Scientist: The target is a PaaI family thioesterase from Eubacteriales: MGDALVYLRNRQENGGYNGMHGLHVAAVGEGYAEVLLPASEKILNPLGDVHGGAIYTLCDVAAGTAAASRGRVGVTLSANVNYLRPGRAGEALTAVTKEIKHGRQTAVYEVEVTQGARAIASAVFTMFYVDRELKTLP

The starting nanobody, numbered sequentially along its chain, is: QVQLQESGGGLVQAGGSLRLSCKASGISGIILRMTWYRQAPGKERELVALILIDGYTDTVDSVKGRFTISRDNVQNTVYLEMNNLKPEDTAVYYCNARPLGSRESYWGQGTQVTVSS

This is the structural model for those sequences.
Amino acid sequence: MGDALVYLRNRQENGGYNGMHGLHVAAVGEGYAEVLLPASEKILNPLGDVHGGAIYTLCDVAAGTAAASRGRVGVTLSANVNYLRPGRAGEALTAVTKEIKHGRQTAVYEVEVTQGARAIASAVFTMFYVDRELKTLP
Amino acid sequence: QVQLQESGGGLVQAGGSLRLSCKASGISGIILRMTWYRQAPGKERELVALILIDGYTDTVDSVKGRFTISRDNVQNTVYLEMNNLKPEDTAVYYCNARPLGSRESYWGQGTQVTVSS
Repeated sequence: MGDALVYLRNRQENGGYNGMHGLHVAAVGEGYAEVLLPASEKILNPLGDVHGGAIYTLCDVAAGTAAASRGRVGVTLSANVNYLRPGRAGEALTAVTKEIKHGRQTAVYEVEVTQGARAIASAVFTMFYVDRELKTLP
Repeated sequence: QVQLQESGGGLVQAGGSLRLSCKASGISGIILRMTWYRQAPGKERELVALILIDGYTDTVDSVKGRFTISRDNVQNTVYLEMNNLKPEDTAVYYCNARPLGSRESYWGQGTQVTVSS
């Protein structure tokens, strides 16, 4: 249990493309995740706001982590992201999930992205469970 | 009832130091995140530093090396140690607390920090 949680956090924070963003998995529960995207010059769009792609990645990692917290490997089947306000440079973004459904082959998550009291994005992710096993860390 | 009480603000000359504290009461369960924000006149509220229950911290670049955030998880109290203060640090400093598993957070009333040149 604790080793699996440590492995999941490390995988989500440092694995491949995710590692380029400096994401921090702040909390993981049963079908629940909270992920922070720290401020960085590397994630800004040409206007100096947080890039929509970085916000998408934050949402995707949050949903994927929430799905994986159920002990199964989930990949993103579909997602809808509404960008409500520009993400302010220089401040961390926070994504928090809500599990809408945990089904046999799929799970559905809402993801809310904020900077303090500012609502930045709202998303719905459908995760599809595949036949792979989560690895444990030593 | 939930209450966040900031203290430690005041008037200080440039180069000086202050230590802010914020005690959260009335929150059942674990407080996942405690955050200091500040708001200068005519500006939007901005994050200064955050600390999670696991000890993870993030601090805005403009105050890195000068400000240090810490927390006492038993007392549900967050601190902001502010050193080498500059006039641009003048603002109302707000404490924010977000319980584990909650989308809602709670705000304090703020404490004024004024740095004179």

Colleague: All the structures and binding outcomes here are computed; none is measured.

Scientist: The first variant is p.Arg33Trp + p.Leu50Gly + p.Ser102Ile, one edit in each of the binder's CDRs. What happens?

Colleague: The starting design, our reference, has no reliable placement on the target, so the old residues have no known partners. The variant is predicted to diminish binding. Its placement is also uncertain, and no edit can be singled out.

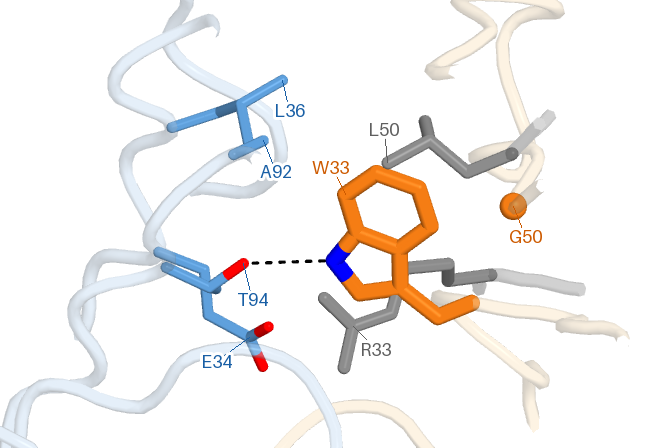
Binder edits p.Arg33Trp + p.Leu50Gly near target Glu34, Leu36, Ala92 and Thr94, with old side chains gray, new ones orange and target residues blue. Dashes in these pictures mark polar contacts in a single prediction; the text follows the consensus of the predictions, so the two can differ.

Scientist: What about p.Leu52Ile in CDR2, joined by p.Leu100Ile + p.Arg103Pro in CDR3?

Colleague: These residues also lack defined contacts. Together the edits are predicted to diminish binding. They reshape two leucines, remove a charge and constrain the backbone, but with no dependable pose the cause stays open.

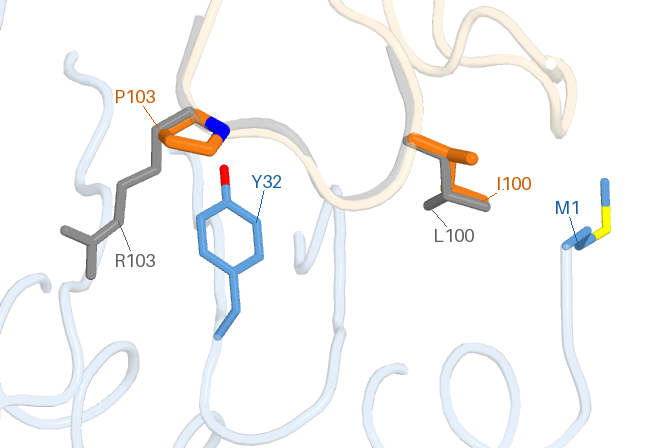
Edits p.Leu100Ile + p.Arg103Pro with target Met1 and Tyr32, the old binder overlaid on the new pose.

Scientist: And p.Tyr56Ser, in CDR2?

Colleague: Tyr56 has no assigned partner, and replacing it is predicted to diminish binding. Losing the aromatic surface may matter, though no contacts are available to confirm that.

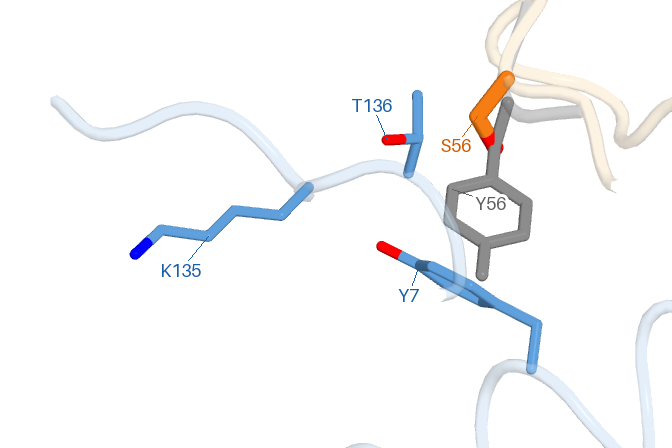
Edit p.Tyr56Ser with target Tyr7, Lys135 and Thr136, the old binder overlaid on the new pose.

Scientist: How does p.Arg98His in CDR3 fare?

Colleague: What Arg98 touches in the reference is unknown. The shorter, mostly neutral histidine is predicted to diminish binding, and the unsettled pose offers no explanation.

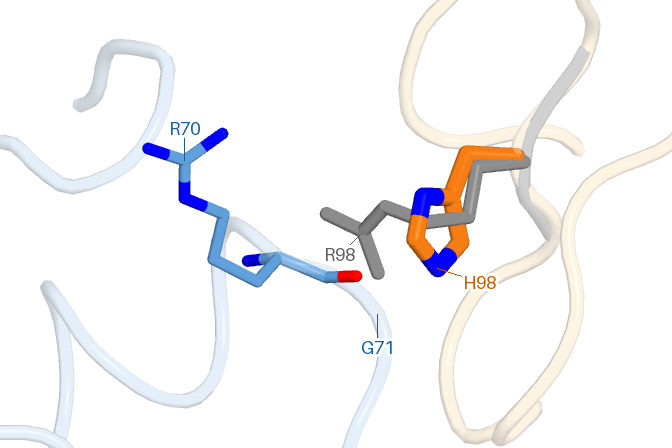
Edit p.Arg98His with target Arg70 and Gly71, the old binder overlaid on the new pose.

Scientist: What does p.Leu32Pro do in CDR1?

Colleague: Leu32 has no established contact either. The prediction is diminished binding. Proline could restrict the loop unfavorably, but the binder's position remains too uncertain to tell.

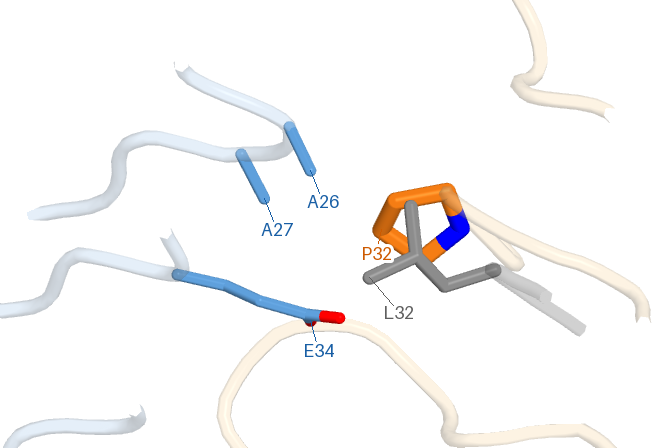
Edit p.Leu32Pro with target Ala26, Ala27 and Glu34.

Scientist: And p.Asp54Trp, in CDR2?

Colleague: Asp54's partners are likewise undefined. Trading its small acidic side chain for a bulky ring is predicted to diminish binding, again without a trustworthy structure to show why.

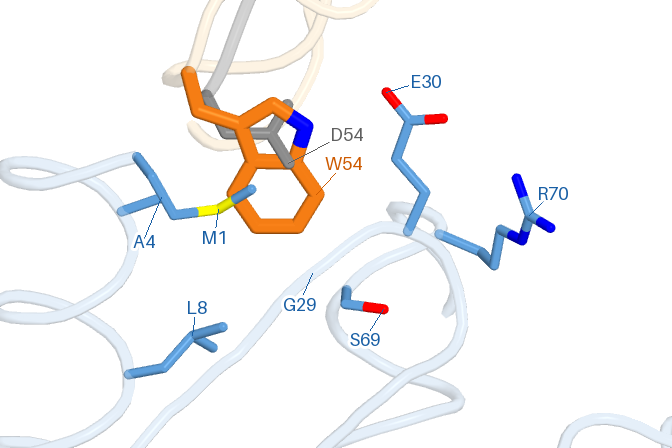
Edit p.Asp54Trp with target Met1, Ala4, Leu8, Gly29, Glu30, Ser69 and Arg70, the old binder overlaid on the new pose.

Scientist: What comes of p.Gly101Tyr in CDR3?

Colleague: Gly101 has no side chain and no known contact. Tyrosine is predicted to boost binding, and this variant becomes the reference. The binder now takes a credible position on the target's strands, where Tyr101 hydrogen-bonds to the backbone of Val28 and rests against Gly29 and Tyr32. A side chain that reaches this patch probably helps anchor the loop.

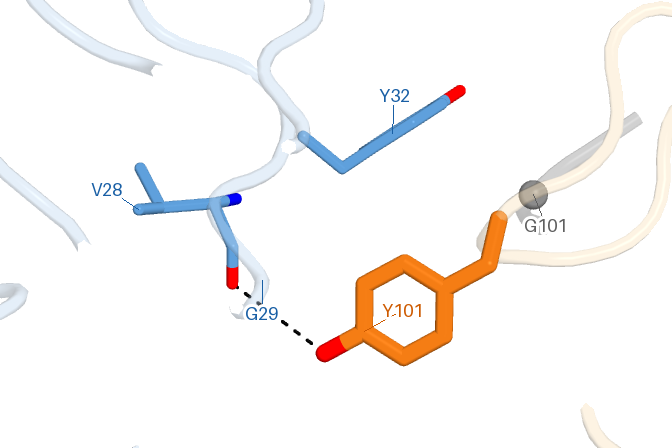
Edit p.Gly101Tyr with target Val28, Gly29 and Tyr32.

Scientist: From that reference, what about p.Arg33Tyr in CDR1?

Colleague: Arg33 forms a salt bridge with target Glu34 and a hydrogen bond with Thr94. The edit is predicted to leave binding about the same, so arginine stays. Tyr33 hydrogen-bonds to Glu34 and lies against it and Leu36. Elsewhere, binder Asp54 and Tyr56 gain contacts with target His24 and Leu36, respectively, while binder Arg103 loses bonds to Val96 and Glu110. The gains and losses may cancel.

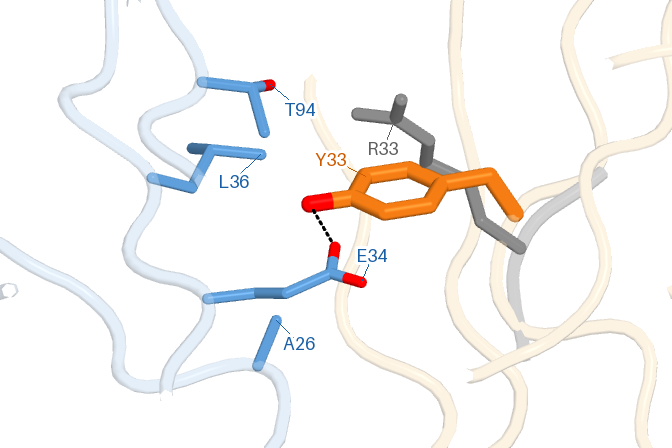
Edit p.Arg33Tyr with target Ala26, Glu34, Leu36 and Thr94.

Scientist: What is the effect of p.Leu52His?

Colleague: Leu52 in CDR2 sits against target Ala26. Histidine is predicted to diminish binding sharply, and the binder no longer has a reliable placement. A polar ring is probably a poor match for alanine's small, nonpolar side chain.

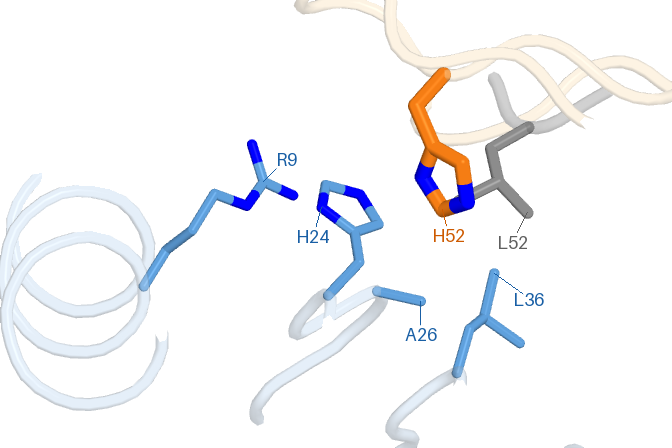
Edit p.Leu52His with target Arg9, His24, Ala26 and Leu36.

Scientist: And p.Tyr56Asn?

Colleague: Tyr56 leans on target His24. Binding is predicted to diminish greatly with asparagine, and the pose becomes uncertain. Taken with the serine variant, this suggests that a small polar residue cannot replace the ring's broad surface.

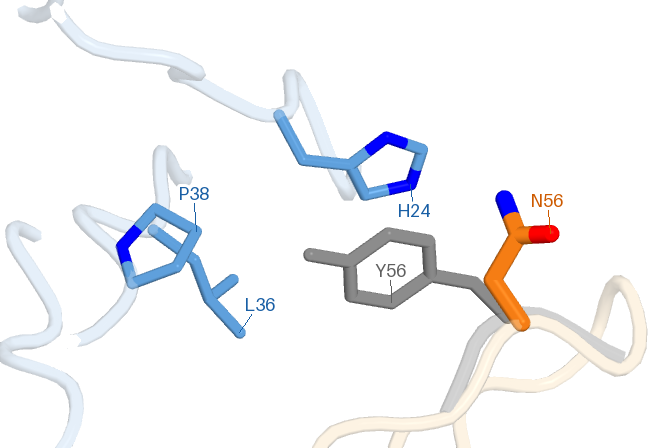
Edit p.Tyr56Asn with target His24, Leu36 and Pro38, the variant overlaid on the earlier design's pose.

Scientist: What happens with p.Tyr101Arg?

Colleague: Tyr101 bonds to the backbone of target Val28 and touches Gly29 and Tyr32. Predicted binding is essentially unchanged, and the reference keeps tyrosine. Arg101 bonds to the Gly29 backbone and still lies along Tyr32, though binder Arg103 loses its bond to Val96. Reach and a hydrogen-bond donor seem to count for more here than aromaticity.

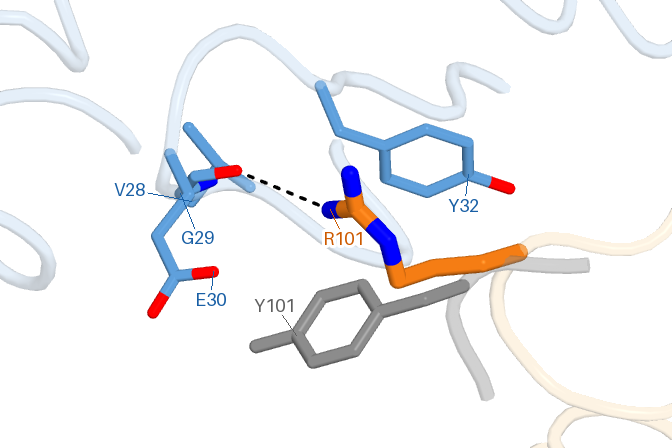
Edit p.Tyr101Arg with target Val28, Gly29, Glu30 and Tyr32.

Scientist: How about p.Arg33Lys?

Colleague: Arg33 pairs with target Glu34 and hydrogen-bonds to Thr94. Lysine is predicted to make little difference, so it is not carried forward. It preserves both interactions, which plausibly explains the tie. Target Leu36 meanwhile exchanges contact with binder Leu50 for contact with Tyr56.

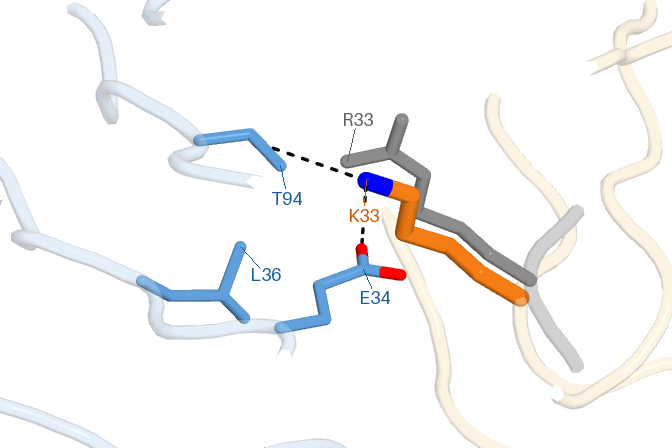
Edit p.Arg33Lys with target Glu34, Leu36 and Thr94.

Scientist: And p.Arg103Ser, in CDR3?

Colleague: Arg103 makes salt bridges with target Glu110 and Glu112, hydrogen-bonds to the backbones of Val96 and Glu110, and lies across Val96 and Lys98. Serine is predicted to diminish binding, leaving no dependable pose. It is presumably too short to span those strands, and it has no charge to offer the glutamates.

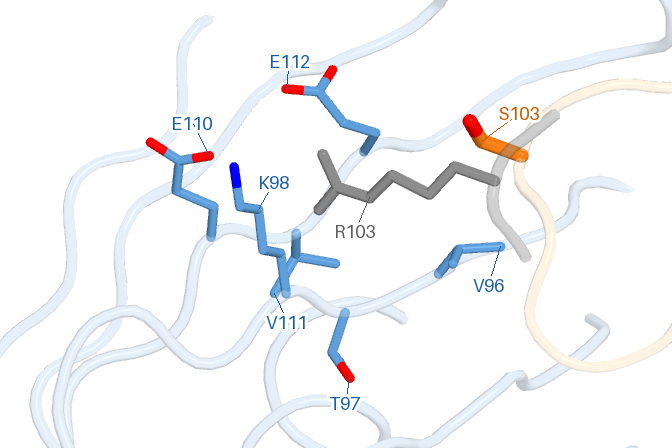
Edit p.Arg103Ser with target Val96, Thr97, Lys98, Glu110, Val111 and Glu112.

Scientist: What does p.Leu32Asn do?

Colleague: Leu32 in CDR1 rests on target Ala27. The edit is predicted to boost binding substantially, giving a new reference. Asn32 hydrogen-bonds to the backbone of target Ala26, which neither leucine's nor proline's side chain could do, and this may fix CDR1 against the strand. Binder Tyr56 also gains contact with Leu36, and the backbone of binder Ser102 bonds to target Tyr32. Arg103 loses its Val96 bond and sits close to the like-charged target Lys98.

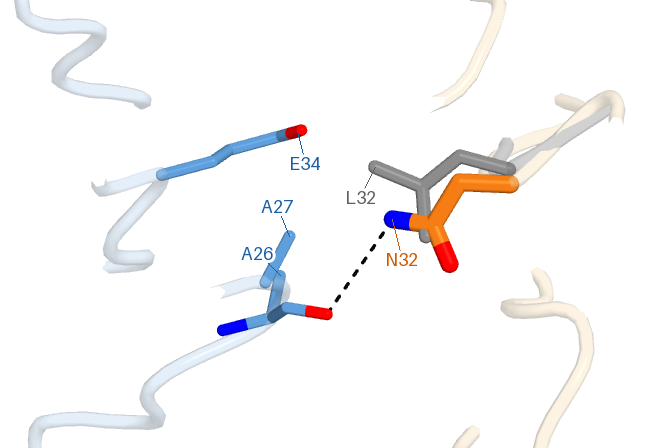
Edit p.Leu32Asn with target Ala26, Ala27 and Glu34.

Scientist: With Asn32 in place, how does p.Tyr56Asn fare?

Colleague: Tyr56 now covers both His24 and Leu36 on the target. A large drop in binding is predicted. This time the pose holds, showing Asn56 still touching His24 but no longer Leu36. Binder Asp54 gains a hydrogen bond to His24, and Arg103's close approach to Lys98 is relieved, yet neither appears to make up for the lost ring.

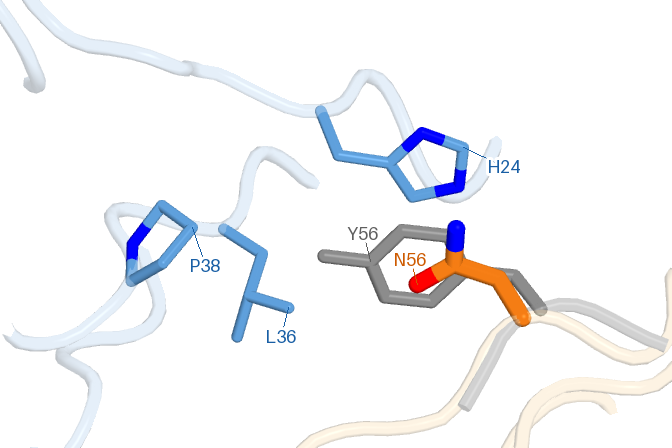
Edit p.Tyr56Asn with target His24, Leu36 and Pro38.

Scientist: What about p.Leu100Phe in CDR3?

Colleague: Leu100 only grazes target Ala27. Phenylalanine is predicted to diminish binding, and leucine stays. The ring makes fuller contact with Ala27, so the contacts do not explain the loss; more packing does not guarantee a better prediction.

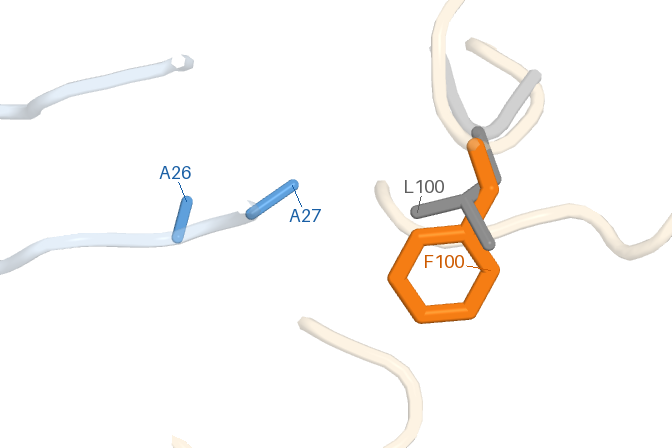
Edit p.Leu100Phe with target Ala26 and Ala27.

Scientist: How does p.Arg33Asn + p.Tyr56Trp + p.Asp58Leu turn out?

Colleague: Arg33 engages target Glu34 and Thr94, Tyr56 covers His24 and Leu36, and Asp58 in CDR2 just brushes Pro38 and Ala92. The combination is predicted to boost binding and becomes the reference. Asn33 hydrogen-bonds to Glu34, Trp56 spreads a larger ring over His24 and Leu36, and Leu58 settles against Pro38. Binder Arg98 and Leu100 also gain contacts with target Val96 and Met1, respectively. Better nonpolar coverage is a plausible reason, but no edit can take the credit alone.

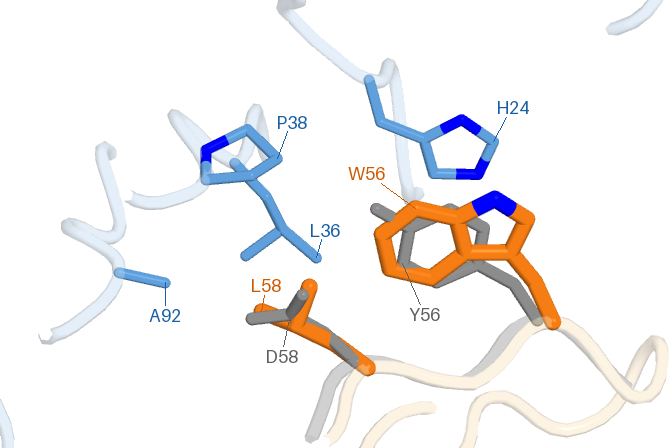
Edits p.Tyr56Trp + p.Asp58Leu with target His24, Leu36, Pro38 and Ala92.

Scientist: And p.Asp54Glu + p.Leu58Ile + p.Arg103Ile?

Colleague: Asp54 forms a salt bridge with Arg9 in a target helix, and Leu58 touches Pro38. Arg103 pairs with Glu110 and Glu112 while lying against the positive Lys98. Binding is predicted to stay about level, so the reference stands. Glu54 and Ile58 keep their predecessors' partners, and binder Leu52 gains contact with Leu36. Ile103 gives up the salt bridges but still touches Lys98, without the charge repulsion. These effects may offset one another, although the joint edits prevent a firm conclusion.

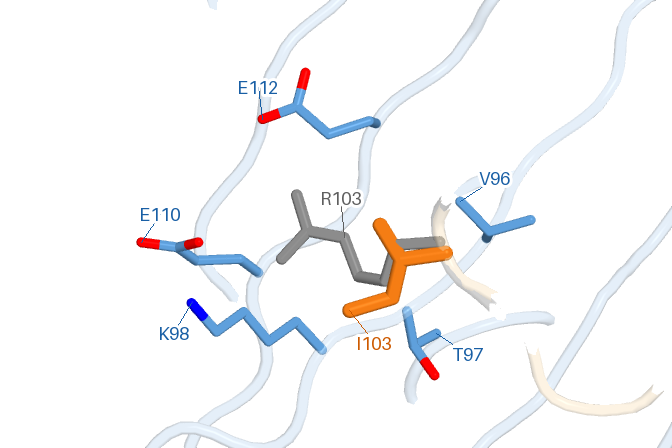
Edit p.Arg103Ile with target Val96, Thr97, Lys98, Glu110 and Glu112.

Scientist: Which design is best overall?

Colleague: The one carrying p.Leu32Asn + p.Arg33Asn + p.Tyr56Trp + p.Asp58Leu + p.Gly101Tyr. Its modelled interface is confident, and the edits are predicted to boost binding greatly over the start.

Its sequence is: QVQLQESGGGLVQAGGSLRLSCKASGISGIINNMTWYRQAPGKERELVALILIDGWTLTVDSVKGRFTISRDNVQNTVYLEMNNLKPEDTAVYYCNARPLYSRESYWGQGTQVTVSS

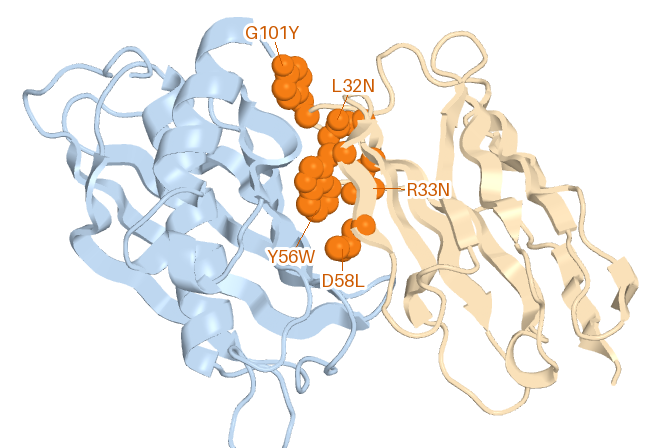
The whole final complex, with the target pale blue, the binder pale orange and side chains that differ from the start as orange spheres.

Scientist: So what does this target want from a binder?

Colleague: The predictions favor covering its strands with a mix of hydrogen bonds and nonpolar contacts. The clearest gains come from asparagine at binder position 32, bonding to the target's Ala26 backbone, and a long side chain at 101, tyrosine or arginine, lying along target Tyr32. They also favor a large aromatic at 56 over His24 and Leu36, and leucine at 52 against Ala26.

Position 33 accepts several hydrogen-bond donors facing target Glu34, while leucine or isoleucine at 58 suits Pro38, and an acid at 54 complements Arg9. Binder Arg98 pairs with Glu34 and Arg103 with Glu110 and Glu112, although isoleucine at 103 is tolerated alongside other edits. The framework contributes too, with binder Glu44 pairing with target Arg88 and Arg118, and Tyr37 and Trp107 meeting Gly116, but no variant tests these.

Above all, the predictions argue against small polar residues at 56 and histidine at 52. They also disfavor serine at 103 and phenylalanine at 100 and, on evidence from uncertain poses, proline at 32, tryptophan at 54 and histidine at 98.